# A Nanobody Against a DUF3244 Protein, One Mutant at a Time

The target was a DUF3244 domain-containing protein from an unclassified Bacteroides.

Target sequence: MMKQILLMIGALFIYSLSFSMTQAPGKKIILKGGNTLIPSSSVQVTLDKDKTLTTTFNKDMDNVTITIKKQSGEVISIENMDAKEWDICPTNIPDYKEGEYIIEISTPDGELEGQF

Starting nanobody, numbered sequentially from its first residue: QVQLQESGGGTVQPGGSLKLSCSAAPEFFRSVLDMGWFRQAPGQEREFVAGIYLSIDLTYYADSVKGRFTISRDNAMNAVYLQMNSVKAEDTAVYYCAAKLRSEGYVSRDDFDYWGQGTQVTVSS

Folding the sequences together gives this model.
């Protein structure tokens, strides 16, 4: 019987992403939840002055559902997508009142949630 | 009707620099969600080069040009630029400016509705 010895070669390249990113105007929404497969850094969510909530994808993510709803349960939008890095999903929030909304970002691997 | 006009193409030596411009009318530019640069060499499919989401000032690049090309905007001139540095022979192509108007819902980085006529870039010694 032969035993296979696994040699671990630890050569880690950490590439700095070589891109120019300007801070978006408006408010970043804090996301909770996630896990090692979909950390909260997988997306960025911002609310701009026109009350448009924009989700930006920082990596490829398949079978994503973005749900925006009021805390009362009224659904404002549902979008399903297979997103690539740098894709976005903007949604205008009619009659915006601060603190009354939830964004849920759901995939087969987990879920992220934010209030705004 | 042509909404986007490219300029700045020409011949450049390997390792040199060139700056492309894409301009639009002010009212068109105010309505743009996303602008980008694409290129097509003879016998090749059109490929993405660089993009900018104007509403959030987010730039993104194809791997083949990262660190060499920079996309930027000039709101006063209603323009987007592509600064091409350290150019290589494989950068030879017709470069197209493209735009996507503001919309609601999911937007792919490859989803563009308006295209310029293109400007030739030739990298030769």
């Amino acid at each position: 019987m032969m035993k296979q010895i696994l040699l671990m070669i630890g050569a880690l390249f950490i590439y700095s992403l070589s891109f120019s990113m300007t801070q978006a105007p408006g408010k970043k929404i804090i996301l909770k939840g996630g896990n090692t497969l979909i950390p909260s850094s997988s997306v960025q969510v911002t609310l701009d002055k026109d009350k448009t909530l924009t989700t930006t994808f920082n990596k490829d993510m398949d079978n994503v559902t973005i749900t925006i709803k009021k805390q009362s349960g009224e659904v404002i939008s549902i979008e399903n997508m297979d997103a690539k890095e740098w894709d976005i999903c903007p949604t205008n929030i009619p009659d915006y009142k601060e603190g009354e909304y939830i964004i849920e970002i759901s995939t087969p691997d987990g879920e992220l949630e934010g209030q705004f | 009707q042509v909404q986007l006009q490219e300029s700045g193409g020409g011949t450049v030596q390997p390792g040199g620099s060139l700056k492309l411009s894409c301009s639009a009318a002010p009212e068109f530019f105010r309505s743009v969600l996303d602008m980008g640069w694409f290129r097509q060499a003879p016998g090749q499919e059109r490929e993405f080069v660089a993009g900018i989401y104007l509403s959030i000032d987010l730039t993104y690049y194809a791997d083949s040009v990262k660190g060499r090309f920079t996309i930027s905007r000039d709101n006063a001139m209603n323009a987007v630029y592509l600064q091409m540095n350290s150019v290589k022979a494989e950068d030879t192509a017709v470069y197209y400016c493209a735009a996507k108007l503001r919309s609601e819902g999911y937007v792919s980085r490859d989803d563009f509705d308006y295209w310029g006529q293109g400007t030739q870039v030739t990298v030769s010694s």

The structures and the effects on binding described here were all computed by a structure prediction model; none was measured in a laboratory.

## G105S and S108D

If G105S and S108D were applied together to the incumbent (the best design so far, here the starting nanobody), predicted binding would go down by a wide margin, so neither mutation was kept. Both residues sat in CDR3. Gly105 paired backbone to backbone with the target's Pro90, while Ser108 only grazed the target's Asp87. The model could not place either replacement reliably. Aspartate near an acidic target residue may have been repelled, but the mutant could not separate the two mutations.

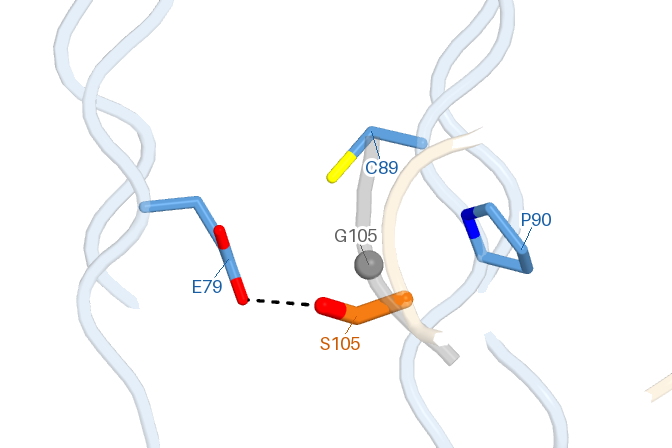
G105S in close-up, with the old side chain gray, the new one orange and the target's Glu79, Cys89 and Pro90 blue. Here and below, any dashes link polar atoms that lie close in one sampled model; the text counts only contacts that most of the models share.

## S103D and G105Q

S103D and G105Q together were predicted to render the binder far less potent than the incumbent, which stayed unchanged. In CDR3, Ser103 made only marginal contact with the target's Pro90, whereas Gly105 held its backbone hydrogen bond to that same residue. Neither new side chain settled into a trustworthy position. Glutamine is much bulkier than glycine, so crowding beside Pro90 was a plausible cause, though S103D may have shared the blame.

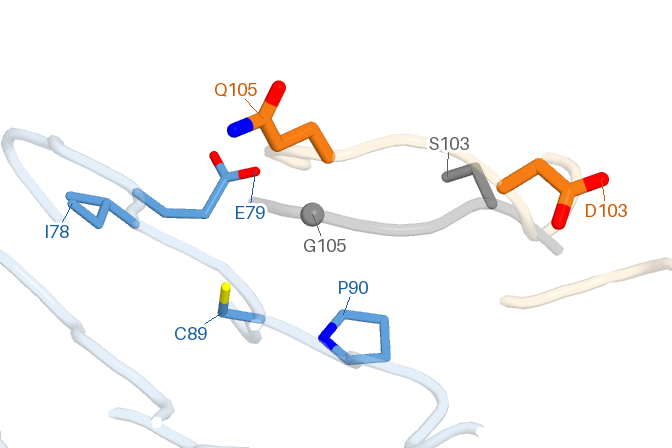
G105Q and S103D laid onto the earlier design's pose, near the target's Ile78, Glu79, Cys89 and Pro90.

## D110R

Owing to D110R, the modelled complex weakened, plainly rather than drastically, and the incumbent kept Asp110. This CDR3 residue had no lasting contact with the target, and the model gave no dependable position for Arg110. The mutation swapped a negative charge for a positive one, but the contacts did not show why that should matter.

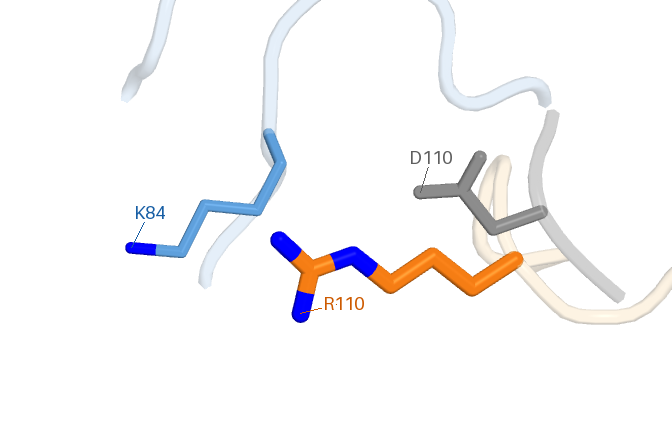
D110R in close-up, with the target's Lys84.

## S55R and S103T

Looking at S55R and S103T together, the predicted binding verdict was favorable by a plain margin, and both mutations were carried forward. In CDR2, Ser55 had merely brushed the target's Pro25. Arg55 formed salt bridges with the target's Asp48 and Asp50 and a hydrogen bond to Thr52. In CDR3, residue 103 touched Pro90 only lightly, before and after. The new contacts pointed to arginine's positive charge meeting two acids as the likelier source of the gain, but the mutations were not tested apart.

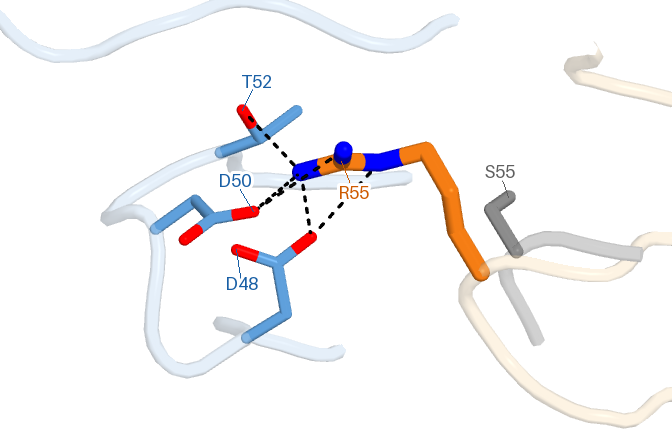
S55R in close-up, with the target's Asp48, Asp50 and Thr52.

## E104Y

If E104Y was applied to the binder, predicted binding would go up, again by a plain margin, and Tyr104 joined the incumbent. In CDR3, Glu104 had packed against the target's Thr91 and Asn92 and hydrogen-bonded to the backbone of Asn92. Tyr104 gave up that hydrogen bond but packed across Thr52, Pro90, Thr91 and Asn92. A broad aromatic ring probably suited this surface better than a charged chain did.

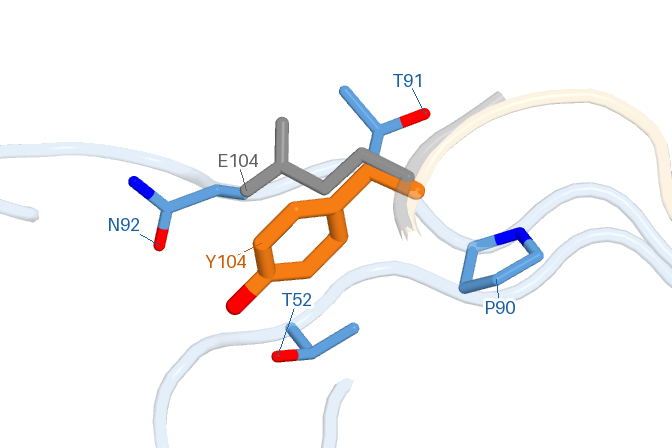
E104Y in close-up, with the target's Thr52, Pro90, Thr91 and Asn92.

## Y104N and R109I

Y104N and R109I together were predicted to render the binder far less potent than the incumbent, and both were dropped. Tyr104 was the newly added ring lying over Thr52, Pro90, Thr91 and Asn92. Arg109, also in CDR3, packed on the target's Trp86; its side chain hydrogen-bonded to the backbone of Glu85, and its own backbone hydrogen-bonded to Asp87. No reliable placement emerged for Asn104 or Ile109. Isoleucine cannot make a side-chain hydrogen bond like arginine's, and asparagine has no ring, so either loss could have contributed.

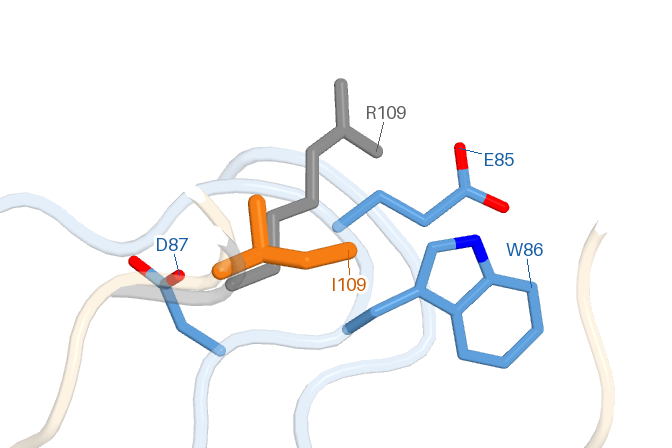
R109I in close-up, with the target's Glu85, Trp86 and Asp87.

## T103N

Owing to T103N, the modelled complex weakened severely, and the incumbent retained Thr103. This CDR3 residue had only light contact with the target's Pro90, and the model was unsure where Asn103 belonged. So large a predicted loss from so small a contact was not explained by the interface.

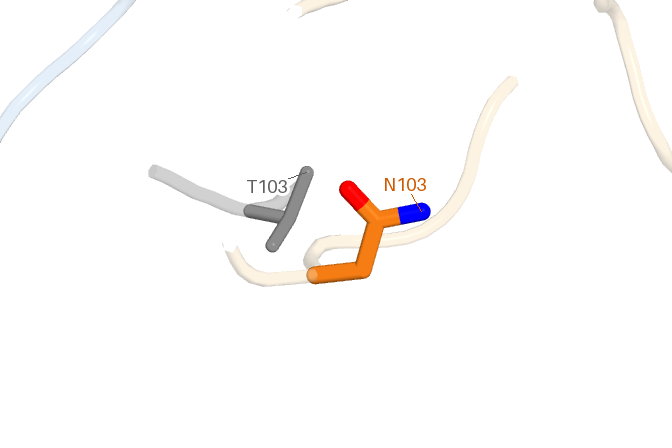
T103N in close-up, with no target residue near enough to be drawn.

## L58N and V107I

Looking at L58N and V107I together, the predicted binding verdict was unfavorable by a plain margin, and neither was kept. In CDR2, Leu58 packed on the target's Thr56 and Trp86; Asn58 left only faint contact with Gln44 and Thr56. In CDR3, Ile107 preserved the backbone pairing with Ile88 and the packing on Pro90, and also packed on Ile88. The contacts suggested that replacing a greasy side chain with a polar one at 58 did the harm, though the pairing left this unproven.

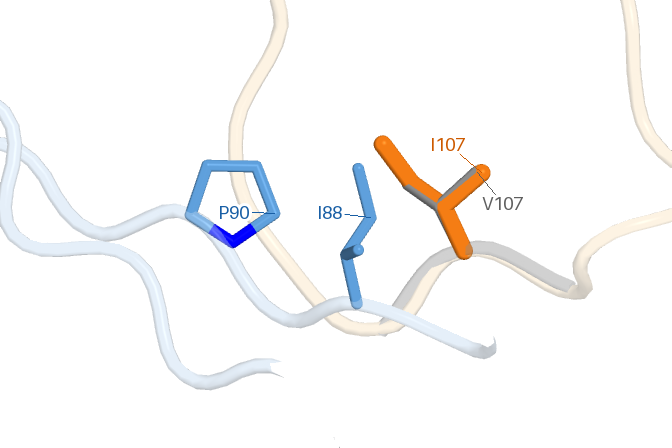
V107I in close-up, with the target's Ile88 and Pro90.

## Y104R

If Y104R was applied to the binder, predicted binding would go down by a wide margin, so the incumbent kept its tyrosine. Tyr104 in CDR3 packed on the target's Thr52, Pro90, Thr91 and Asn92, while Arg104 found no dependable position. Here the mutation stood alone, so the predicted loss belonged to position 104. Arginine is long enough to reach, but it is charged and lacks an aromatic ring, which may be why it did not substitute.

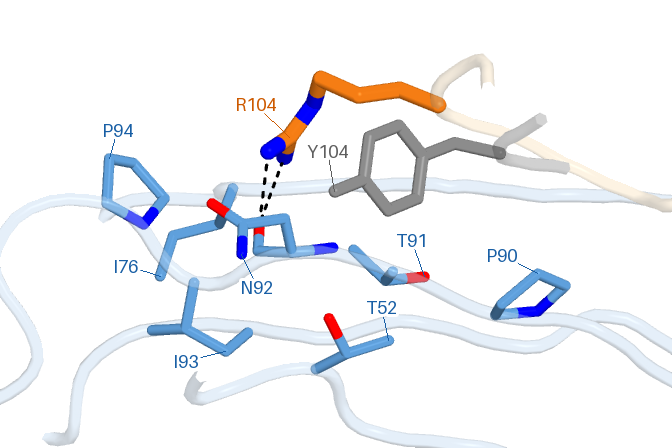
Y104R in close-up, with the target's Thr52, Ile76, Pro90, Thr91, Asn92, Ile93 and Pro94.

## G105L and V107I

G105L and V107I together were predicted to render the binder far less potent than the incumbent, which was left as it stood. Both CDR3 residues used their backbones: Gly105 paired with the target's Pro90, and Val107 with Ile88 while also packing on Pro90. The model could not position either replacement with confidence. Leucine's bulk at 105 may have disturbed the close backbone approach, but this mutant alone did not rule out a part for V107I.

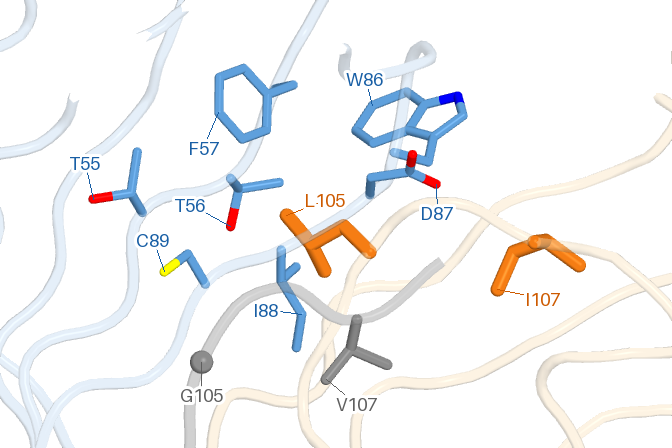
G105L and V107I laid onto the earlier design's pose, near the target's Thr55, Thr56, Phe57, Trp86, Asp87, Ile88 and Cys89.

## Y53I and Y104Q

Owing to Y53I and Y104Q together, the modelled complex weakened greatly, and neither entered the incumbent. In CDR2, Tyr53 packed on the target's Ile88 and hydrogen-bonded to the backbone of Trp86; Ile53 kept the packing but lost the hydrogen bond. In CDR3, Gln104 gained a hydrogen bond to the backbone of Asn92, yet it packed on Asn92 alone, where Tyr104 had also covered Thr52, Pro90 and Thr91. Both positions lost a tyrosine ring, and the predicted penalty could not be divided between them.

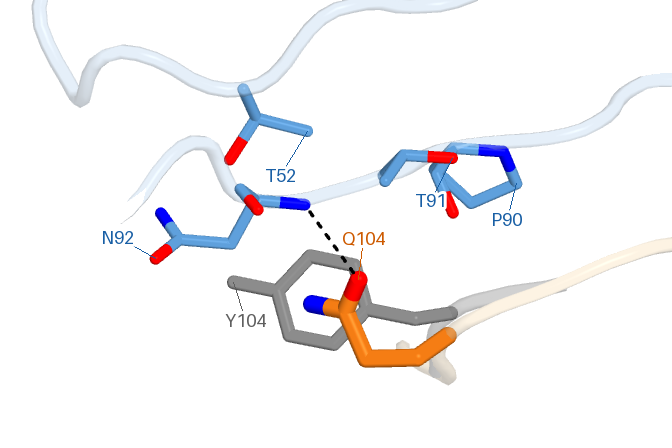
Y104Q in close-up, with the target's Thr52, Pro90, Thr91 and Asn92.

## R55Q

Looking at R55Q, the predicted binding verdict was unfavorable by a plain margin, and Arg55 stayed. In CDR2, Arg55 held salt bridges to the target's Asp48 and Asp50, packed on Asp50 and hydrogen-bonded to Thr52. Gln55 only skimmed the two acids. Nearby, Ile56 lost its packing on Thr54 and Leu58 its packing on Trp86, although the binder's Phe48 gained contact with Trp86. Uncharged glutamine could not form the salt bridges, which probably accounted for part of the predicted loss.

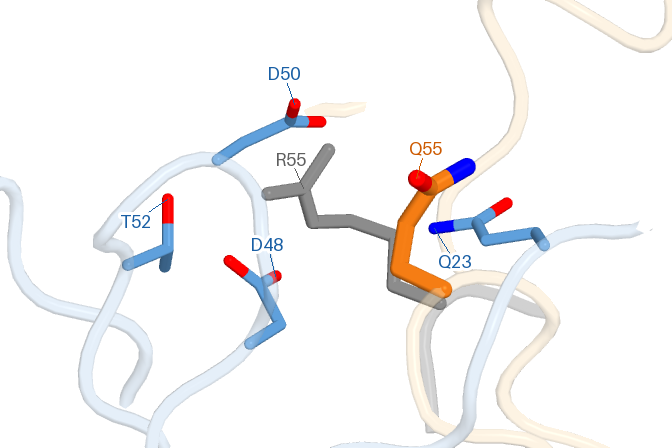
R55Q in close-up, with the target's Gln23, Asp48, Asp50 and Thr52.

## G105V

If G105V was applied to the binder, predicted binding would go down by a wide margin, and Gly105 remained. This was the CDR3 glycine whose backbone paired with the target's Pro90, and the model reached no firm placement for Val105. With no partner mutation to share the blame, the result counted against valine itself. Its added side chain probably crowded a spot where glycine left room.

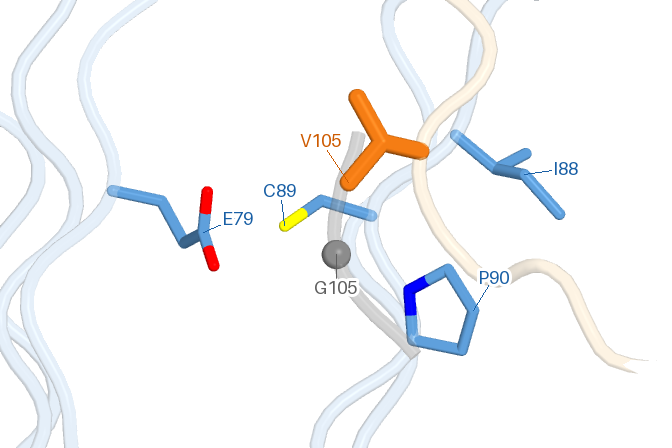
G105V laid onto the earlier design's pose, near the target's Glu79, Ile88, Cys89 and Pro90.

## R55H

R55H was predicted to render the binder more potent than the incumbent, by a plain margin, and His55 replaced Arg55 from here on. At this CDR2 position, arginine's salt bridges with the target's Asp48 and Asp50, its packing on Asp50 and its hydrogen bond to Thr52 all disappeared. His55 instead hydrogen-bonded to Thr54. The listed contacts became fewer, so they did not explain the predicted gain.

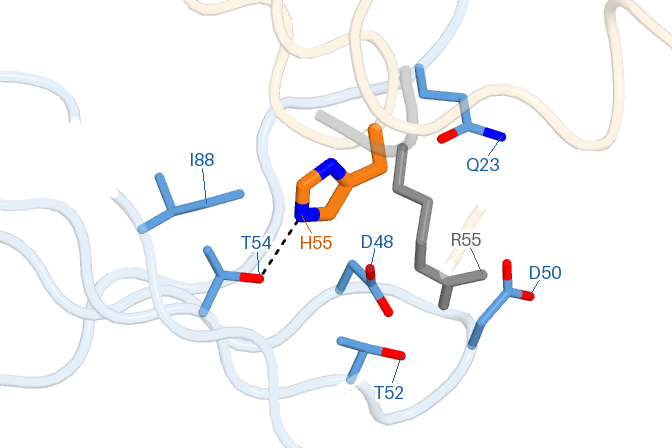
R55H in close-up, with the target's Gln23, Asp48, Asp50, Thr52, Thr54 and Ile88.

## D34S

Owing to D34S, the modelled complex strengthened by a plain margin, and Ser34 was carried forward. This CDR1 residue had no steady contact with the target either before or after the mutation. The change removed a negative charge and shortened the side chain, but the interface offered no direct reason for the predicted gain.

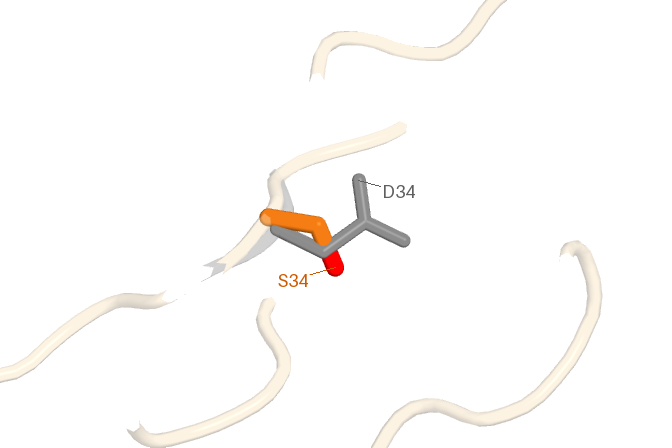
D34S in close-up, with no target residue near enough to be drawn.

## Y60V

Looking at Y60V, the predicted binding verdict was unfavorable by a plain margin, and the incumbent kept Tyr60. In CDR2, this residue packed on the target's Trp86, and Val60 still did so. The partner was unchanged, but valine is smaller and has no aromatic ring, so it probably covered the tryptophan less well.

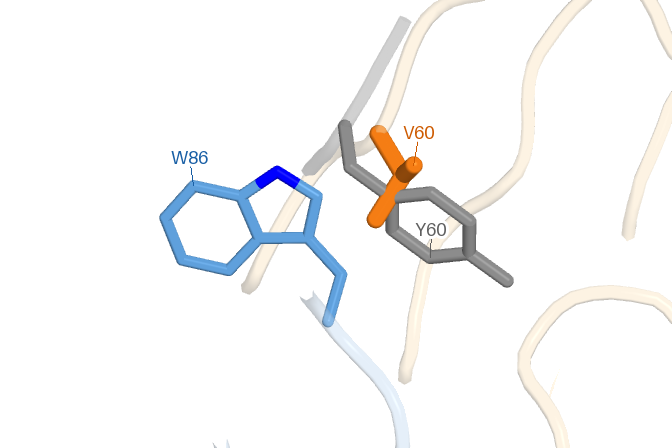
Y60V in close-up, with the target's Trp86.

## Y53N

If Y53N was applied to the binder, predicted binding would go down by a wide margin, and Tyr53 was retained. Asn53 lost the CDR2 tyrosine's hydrogen bond to the backbone of the target's Trp86 and kept only a trace of contact with Ile88. Around it, His55 lost its hydrogen bond to Thr54, Ile56 moved its packing from Thr54 to Thr46, and Val107 gained packing on Ile88. Small, polar asparagine probably could not replace tyrosine's combination of ring and hydrogen bond.

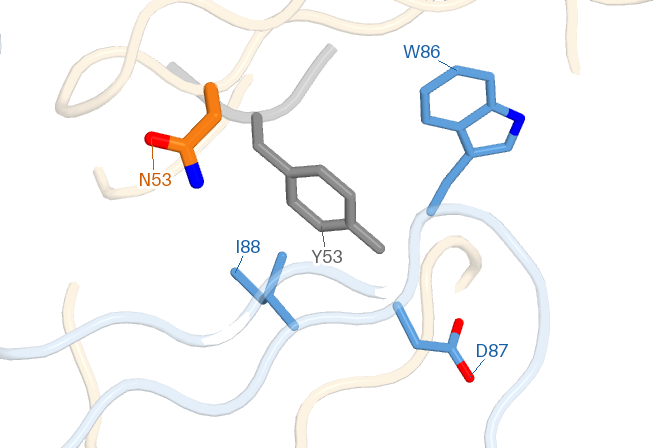
Y53N in close-up, with the target's Trp86, Asp87 and Ile88.

## Y106F and V107I

Y106F and V107I together were predicted to render the binder about as potent as the incumbent, which therefore stayed in place. In CDR3, Phe106 kept the packing on the target's Met81, Ala83 and Asp87 but lost hydrogen bonds to Asp87 and to the backbone of Asp82. Ile107 held its backbone pairing with Ile88 and its contact with Pro90, adding packing on Ile88, while Leu33 in CDR1 lost its own packing there. Gains and losses may have offset each other, but the mutations were not separated.

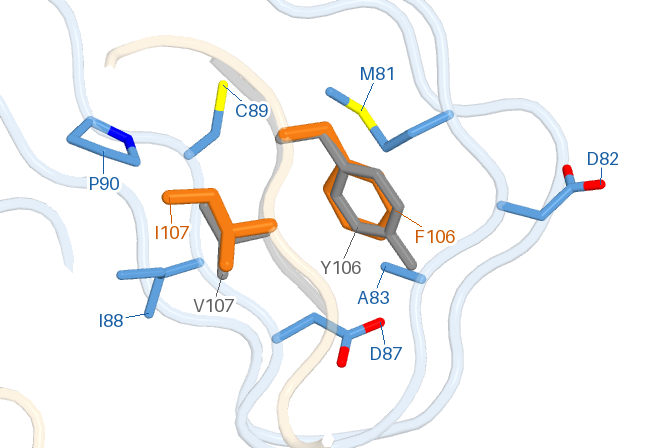
Y106F and V107I in close-up, with the target's Met81, Asp82, Ala83, Asp87, Ile88, Cys89 and Pro90.

## The best design

The best design overall was the D34S mutant, which differed from the start by D34S, S55H, S103T and E104Y. It was predicted to bind far better than the starting nanobody, with a confidently modelled interface.

Final nanobody: QVQLQESGGGTVQPGGSLKLSCSAAPEFFRSVLSMGWFRQAPGQEREFVAGIYLHIDLTYYADSVKGRFTISRDNAMNAVYLQMNSVKAEDTAVYYCAAKLRTYGYVSRDDFDYWGQGTQVTVSS

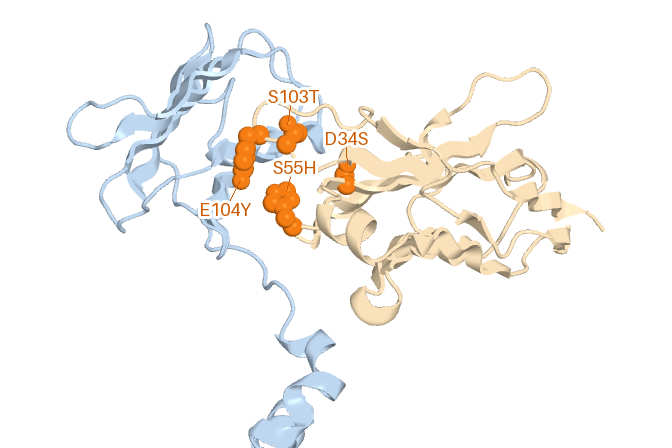
The whole final complex, with the target pale blue, the binder pale orange and the side chains that differ from the start shown as orange spheres.

## What this target wants from a binder

The predictions favored aromatic side chains at three positions. Tyr53 served the target's Trp86 and Ile88, and asparagine there was costly by itself. Tyr60 covered Trp86 better than valine did. Tyr104 lay over Pro90, Thr91 and Asn92; it outranked glutamate, and arginine alone did serious predicted harm.

Position 105 favored glycine, whose backbone paired with Pro90. Valine failed there alone, and serine, glutamine and leucine failed in company, so any side chain at this position looked risky. Val107 also paired through its backbone, with Ile88. Isoleucine could preserve that pairing, but it was never tested alone and never brought a predicted improvement.

Position 55, facing a target patch with Asp48 and Asp50, favored histidine over arginine, and arginine over glutamine. Charge pairing was therefore useful but not the whole story. At 58, greasy leucine looked safer than asparagine, though that evidence came from a paired mutant.

Arg109 and Tyr106 made several contacts around Glu85, Trp86 and Asp87. Keeping Arg109 was prudent, although it was only changed alongside Tyr104. Phenylalanine at 106 appeared tolerable, with the same caution.

Finally, light contact did not mean freedom to change. The predictions favored Thr103 over asparagine, Asp110 over arginine and Ser34 over aspartate, none of which the contacts explained. Such positions are best tested singly.